# Nanobody changes against human Cerebellin-4

Target, the C1q domain of human Cerebellin-4: AANSKVAFSAVRSTNHEPSEMSNKTRIIYFDQILVNVGNFFTLESVFVAPRKGIYSFSFHVIKVYQSQTIQVNLMLNGKPVISAFAGDKDVTREAATNGVLLYLDKEDKVYLKLEKGNLVGGWQYSTFSGFLVFPL

Starting nanobody (both chains numbered sequentially): QLQLVETGGGLVKPGGSLRLSCVVSGFTVGRGYMAWVRQAPGKELEWVSDIFQFVNDTYYADSVKGRFTISTDNAKNTLYLQMSSLKPEDTAVYYCARENLTRGGEYDYWGQGTQVTVSS

The predicted pose of the binder on its target:
Amino acid sequence: AANSKVAFSAVRSTNHEPSEMSNKTRIIYFDQILVNVGNFFTLESVFVAPRKGIYSFSFHVIKVYQSQTIQVNLMLNGKPVISAFAGDKDVTREAATNGVLLYLDKEDKVYLKLEKGNLVGGWQYSTFSGFLVFPL
Amino acid sequence: QLQLVETGGGLVKPGGSLRLSCVVSGFTVGRGYMAWVRQAPGKELEWVSDIFQFVNDTYYADSVKGRFTISTDNAKNTLYLQMSSLKPEDTAVYYCARENLTRGGEYDYWGQGTQVTVSS
């Protein structure tokens, strides 16, 4: 059926610097789509579940170097369900990464928010992916 | 083509109220962060509020919390800013703007602005 094949994989390749006008947390946008079977990963980088089921999600988000920390929250309908944190005083790029299986209902929205910090761009460093494990 | 048009500015006395409207065409107002940004005479641009209606995400600058309310009307594709308890410090040109969906953190489309003046 049309809603039985659900998978997306997206990449962020552009820099994200804190807005000088706004210091609020933002949804992490992914500017390149590698996989979007069913087109359930939207242009606004929000995954919208097409049916009830168990879904797998993973993310790997790369911070800028030096004196920076990042915290990434995986959001389900506006509530954080898991997080990842990366930070040290070092000049290296580090990843905030985590993964989870979630029970979702039809129309549940899953997305990443950058709670703090900056992302490095210029390459396909940061990723967000998910797929339907099985319908319920 | 993408357009944002603000209306509703004017002269109001301190303590008064005003509602700004921003009619959007070329994209859906609730699909992405839409913002109000203001510029007082002789000052830099100041972010006031934004909303991403699709995910129920709203934010306000500390200077306007409790006095201003941002909202959208998807049927009219319009962004609103309801301002109350207005102060002379709120005098500014108010712009609506759309956050870039590729990069984030910057605005790629702006309205022409509407003047709000709060004075006796």
């Amino acid at each position: 059926a049309a809603n039985s094949k659900v998978a997306f994989s997206a990449v962020r390749s552009t820099n994200h610097e804190p807005s000088e006008m706004s210091n609020k947390t933002r949804i992490i946008y992914f500017d390149q789509i590698l996989v979007n079977v069913g087109n359930f990963f939207t242009l606004e980088s929000v995954f919208v579940a097409p049916r009830k089921g168990i879904y797998s999600f993973s993310f790997h988000v790369i911070k800028v170097y030096q004196s920076q920390t990042i915290q990434v929250n995986l959001m389900l309908n506006g509530k954080p369900v898991i997080s990842a944190f990366a930070g040290d005083k070092d000049v290296t790029r580090e990843a905030a990464t985590n993964g989870v299986l979630l029970y979702l209902d039809k129309e549940d929205k899953v997305y990443l928010k950058l709670e703090k910090g900056n992302l490095v761009g210029g390459w396909q460093y940061s990723t967000f992916s998910g797929f339907l494990v099985f319908p319920l | 083509q993408l357009q944002l048009v603000e209306t509703g500015g004017g002269l109001v006395k301190p303590g008064g109220s005003l509602r700004l409207s921003c009619v959007v065409s070329g994209f859906t107002v609730g699909r992405g962060y839409m913002a109000w940004v203001r510029q007082a005479p002789g000052k830099e641009l100041e972010w006031v509020s934004d909303i991403f209606q699709f995910v129920n995400d709203t934010y306000y600058a500390d200077s306007v919390k409790g006095r201003f309310t941002i909202s959208t009307d998807n049927a009219k594709n319009t962004l609103y800013l309801q301002m109350s308890s207005l102060k002379p410090e709120d005098t500014a040109v108010y712009y609506c703007a759309r956050e870039n969906l590729t990069r984030g953190g910057e605005y790629d489309y702006w309205g022409q602005g509407t003047q709000v003046t709060v004075s006796s």

Every structure and outcome here was predicted, and none came from a binding experiment.

## Val55Ile, Arg103Asn, Gly104Pro

The mutant with Val55Ile, Arg103Asn and Gly104Pro ranked higher than the start and became the best design so far. In CDR3, Gly104 had only grazed target Tyr29, whereas proline rested against target Arg26 and made a backbone hydrogen bond to Ser19. Asn103 gave up a backbone bond to target Arg12. In CDR2, Ile55 kept target Val46 and Tyr111 but left Ile27. Proline may have helped by stiffening the loop, though its effect was not isolated.

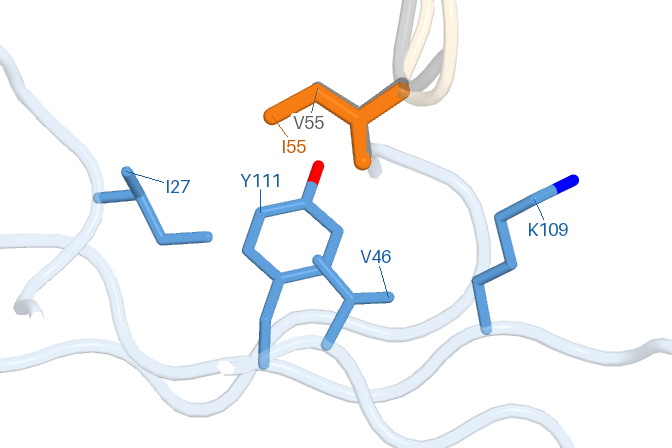
Val55Ile (old side chain gray, new orange) beside target Ile27, Val46 and Tyr111 (blue). Here and below, any dashes link polar atoms that lie close in one sampled model; some don't hold up in repeat predictions, and the text doesn't count them.

## Gly30Ser, Ile55Val, Thr102Ala, Asn103Leu

Gly30Ser, Ile55Val, Thr102Ala and Asn103Leu ranked about level with the best design so far and were not kept. Val55 regained target Ile27, Leu103 reached target Thr14 and His16, and Ser30 stayed off the interface. Ala102 preserved threonine's contacts with target Arg12 and Tyr29, suggesting that the hydroxyl was dispensable.

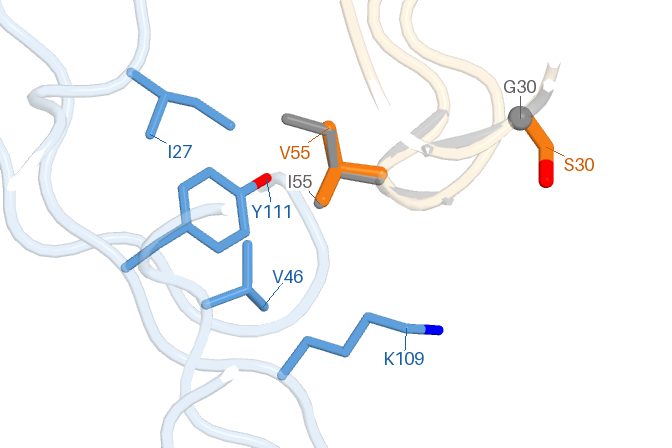
Ile55Val and Gly30Ser, with target Ile27, Val46 and Tyr111.

## Phe52His, Phe54Leu, Glu106Tyr

Together, Phe52His, Phe54Leu and Glu106Tyr were expected to reduce affinity and were dropped. In CDR2, His52 retained target Ile27 and Glu44, but the smaller Leu54 no longer reached target Val48. Binder Arg31 also lost its salt bridge to target Glu44. New contacts from Tyr106 to target Glu17 and Ser19 apparently did not compensate.

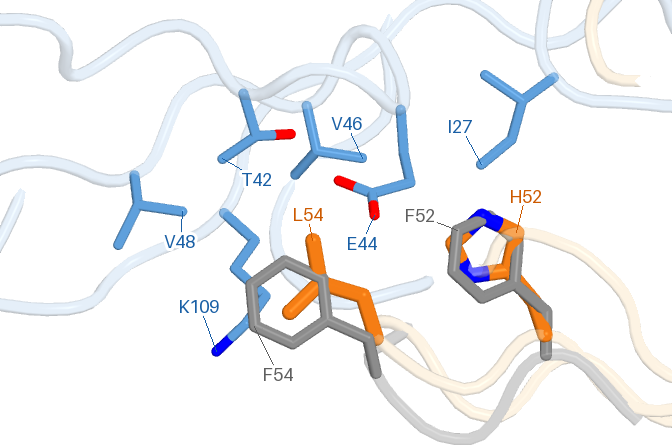
Phe54Leu and Phe52His, with target Ile27, Glu44, Val46 and Val48.

## Ile55Val, Thr102Asp, Asn103Leu, Pro104Gly

With Ile55Val, Thr102Asp, Asn103Leu and Pro104Gly, the nanobody was predicted to bind far worse and was discarded. Asp102 lost threonine's contact with target Tyr29, and Gly104 lost proline's hold on target Arg26 and its bond to Ser19. Val55 and Leu103 had appeared in a neutral mutant, so the likelier causes were the short, charged aspartate or the flexible glycine.

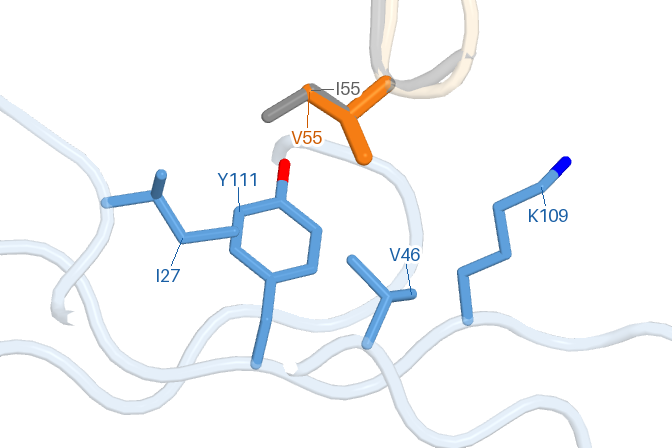
Ile55Val beside target Val46 and Tyr111.

## Tyr33Asp, Phe54Asp, Asp57His

Tyr33Asp, Phe54Asp and Asp57His gave a mutant that ranked far lower and was rejected. Previously, Tyr33 in CDR1 had leaned on target Arg26 and Ile27, Phe54 had covered target Val46, Val48 and Lys109, and Asp57 had paired with target Lys113. The mutant could not be placed reliably, leaving its contacts unknown. Carboxylates were probably poor substitutes for rings covering nonpolar surface.

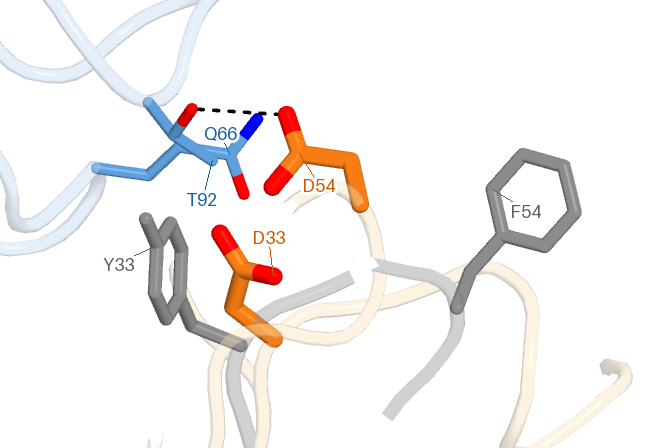
Phe54Asp and Tyr33Asp, with the old binder overlaid on the new pose and target Gln66 and Thr92 drawn.

## Tyr59Ser, Glu99Tyr, Thr102Val

The combination of Tyr59Ser, Glu99Tyr and Thr102Val was inferior by the score and was not kept. The binder shifted, and the short Ser59 bonded to target Asn23 instead of Thr25 and Lys113. Tyr99 still touched target Arg26 but could not replace glutamate's salt bridge, while binder Asp50 lost its bridge to target Lys24. Val102 kept threonine's contacts, so the lost polar pairings seemed the likelier cost.

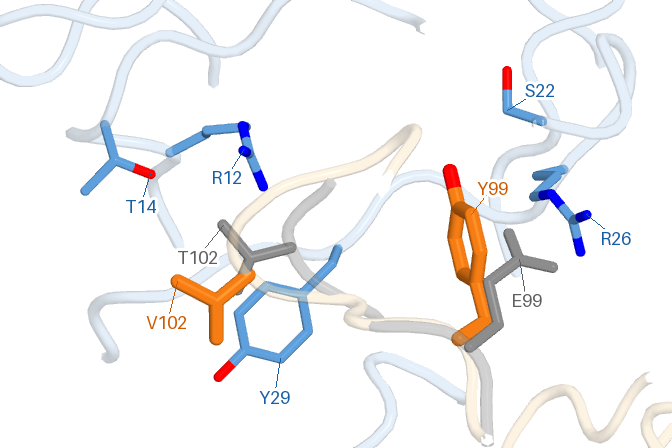
Thr102Val and Glu99Tyr, with target Arg12, Arg26 and Tyr29.

## Tyr33Trp, Tyr59Arg, Leu101Ala

The Tyr33Trp, Tyr59Arg and Leu101Ala mutant was expected to be a much weaker binder and was set aside. In a shifted pose, Trp33 left target Arg26, Arg59 lacked tyrosine's bond to target Lys113, and Ala101 fell short of target Glu44. Binder Arg31 and Asp50 lost salt bridges to target Glu44 and Lys24, respectively. Extra bulk and positive charge near this basic target loop may have displaced the binder.

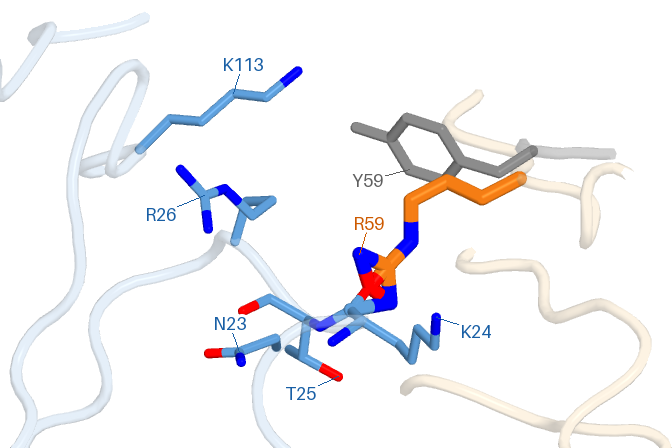
Tyr59Arg beside target Lys24, Thr25 and Lys113.

## Tyr59Gln, Thr102Glu, Tyr107Phe

Tyr59Gln, Thr102Glu and Tyr107Phe ranked slightly higher and were carried forward. Glu102 kept target Arg12 and Tyr29 and added a hydrogen bond to Thr14, although it lay near the like-charged target Asp31. Gln59 held the backbone of target Thr25 but lost Lys113, and Phe107 made no lasting contact. The new bond may have narrowly outweighed these costs.

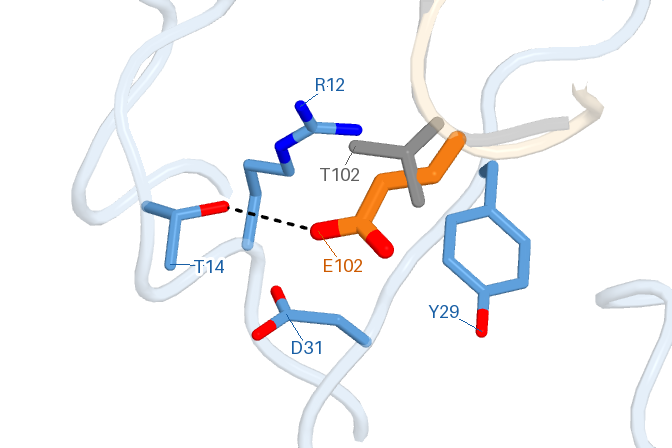
Thr102Glu among target Arg12, Thr14, Tyr29 and Asp31.

## Arg31Tyr, Glu99Trp, Glu102Tyr, Pro104Gln

A mutant carrying Arg31Tyr, Glu99Trp, Glu102Tyr and Pro104Gln was predicted to bind worse than the best design so far and was dropped. Tyr31 forfeited the salt bridge to target Glu44, and Trp99 those to target Lys24 and Arg26. Tyr102 lay against target Tyr29 and Asp31, and Gln104 bonded to target Arg12, His16 and Ile27. These contacts seemingly could not replace complementary charges.

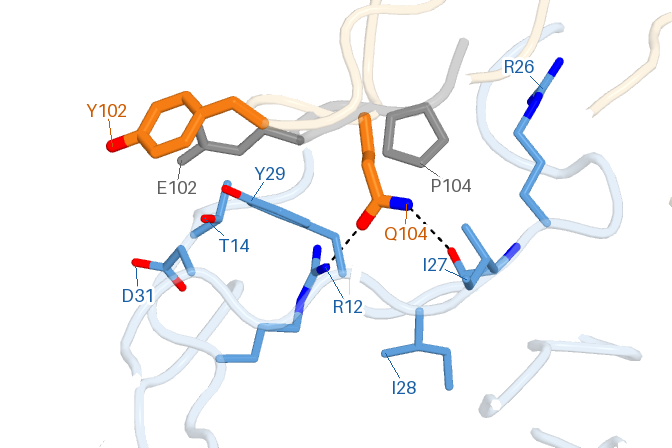
Pro104Gln and Glu102Tyr, with target Arg12, Ile27, Tyr29 and Asp31.

## Tyr33Met, Gly105Trp, Phe107Tyr

Tyr33Met, Gly105Trp and Phe107Tyr were expected to reduce affinity sharply and were not adopted. Met33 lost tyrosine's contact and hydrogen bond with target Ile27. Where glycine had hardly touched, Trp105 pressed against target Met21, Ser22, Lys24 and Arg26. Its bulk may have disturbed the fit elsewhere, since binder Phe52 left target Ile27 and binder Leu101 left target Tyr29.

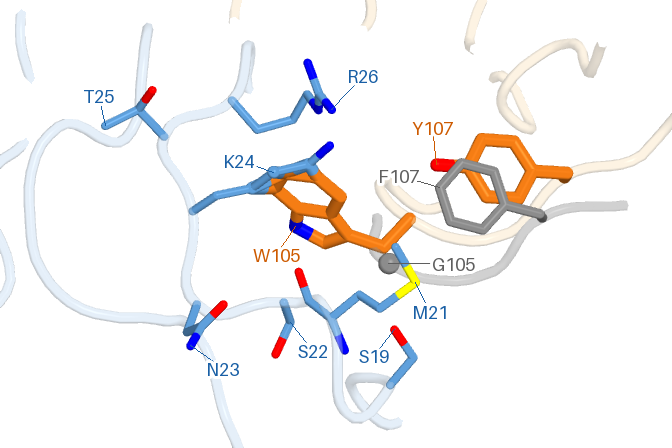
Gly105Trp and Phe107Tyr, with target Met21, Ser22, Lys24 and Arg26.

## Thr58Tyr, Gln59Tyr, Glu102Ala, Phe107Tyr

With Thr58Tyr, Gln59Tyr, Glu102Ala and Phe107Tyr, the mutant was slightly superior by the score and became the best design so far. The restored Tyr59 bonded to target Thr25 and Lys113, and Tyr107 met target Met21. Ala102 gave up the bond to target Thr14 but kept Arg12 and Tyr29, and may have relieved repulsion from target Asp31. Binder position 58 remained out of contact.

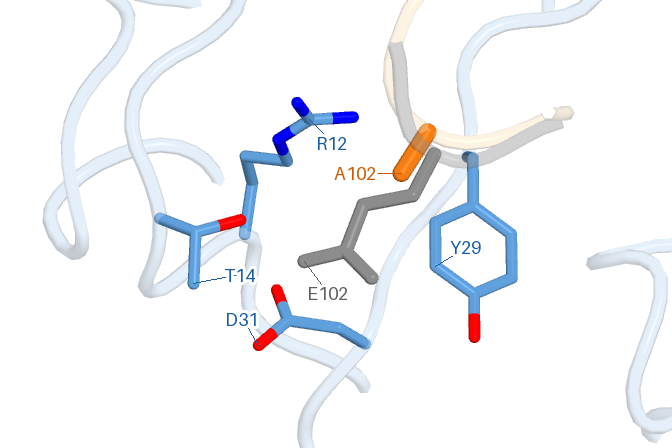
Glu102Ala among target Arg12, Thr14, Tyr29 and Asp31.

## Phe52Leu, Gln53Asp, Ile55Val, Asn103Leu

Phe52Leu, Gln53Asp, Ile55Val and Asn103Leu ranked far lower and were rejected. Leu52 kept target Ile27 but lost Glu44, while binder Phe54 slipped off target Val48 and binder Leu101 off target Glu44. Asp53 made no stable contact. With Val55 and Leu103 tolerated earlier, the missing ring at 52 was a plausible cause.

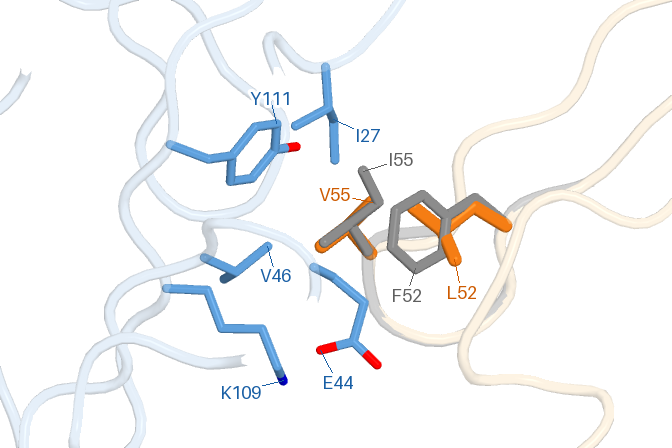
Ile55Val and Phe52Leu, with target Ile27, Glu44, Val46 and Tyr111.

## Phe52Leu, Asn56Asp, Asn100Ser, Asn103Leu

Combining Phe52Leu, Asn56Asp, Asn100Ser and Asn103Leu gave a mutant predicted to bind far worse, which was discarded. Leu52 merely brushed target Ile27, and binder Phe54 and Leu101 again lost target Val48 and Glu44, respectively. Asp56 and Ser100 lay outside the interface. The repeated pattern suggested, without proving, that Phe52 helped seat its neighbours.

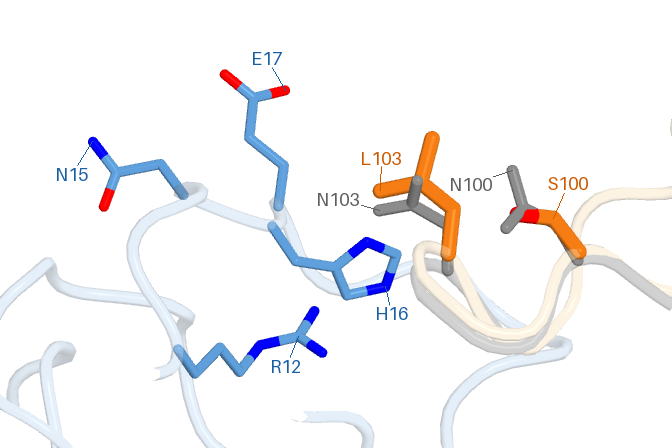
Asn103Leu and Asn100Ser, with target Arg12, Asn15, His16 and Glu17.

## Tyr33Trp, Phe52Asn, Asp57Glu, Gly105Gln

The Tyr33Trp, Phe52Asn, Asp57Glu and Gly105Gln mutant was far inferior by the score and was not kept. Asn52 lost touch with the target, Trp33 moved from target Arg26 to Ile27, and binder Asp50 and Glu99 lost bridges to target Lys24 and Arg26, respectively. Glu57 still paired with target Lys113, and Gln105 bonded to target Ser19, Glu20 and Met21, apparently too little to offset the losses.

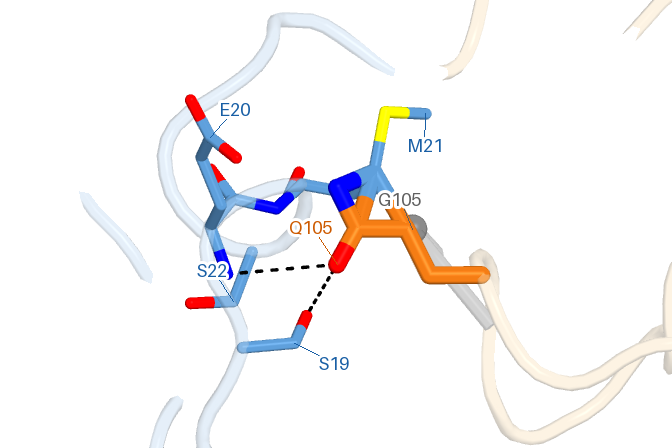
Gly105Gln beside target Ser19, Glu20, Met21 and Ser22.

## Val55Ile, Thr58Tyr, Thr102Ala, Arg103Asn, Gly104Pro

The best design overall: QLQLVETGGGLVKPGGSLRLSCVVSGFTVGRGYMAWVRQAPGKELEWVSDIFQFINDYYYADSVKGRFTISTDNAKNTLYLQMSSLKPEDTAVYYCARENLANPGEYDYWGQGTQVTVSS

It carried Val55Ile, Thr58Tyr, Thr102Ala, Arg103Asn and Gly104Pro, had a confidently modelled interface, and was expected to be a much stronger binder than the start.

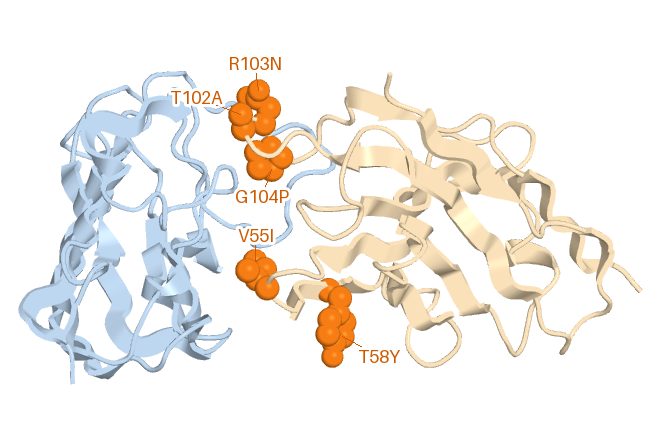
The final complex, with the target pale blue, the binder pale orange and changed side chains as orange spheres.

## What the predictions favored

The predictions favored complementary charges: binder Asp50 and Glu99 against target Lys24 and Arg26, Asp57 against target Lys113, and Arg31 against target Glu44. They also favored nonpolar Phe52, Phe54 and Ile55 over target Ile27, Val46, Val48 and Tyr111, with binder Tyr33 on target Arg26 and binder Tyr59 bonding to target Thr25 and Lys113. In CDR3, they preferred Leu101 and a small Ala102 on target Tyr29, a rigid Pro104 on target Arg26, and Tyr107 on target Met21.

Changes were always tested in groups, so individual effects remained inferences. Still, the predictions argued against replacing the phenylalanines at binder positions 52 and 54, swapping Tyr33, exchanging salt-bridging residues for aromatics, or enlarging Gly105, even when new contacts appeared.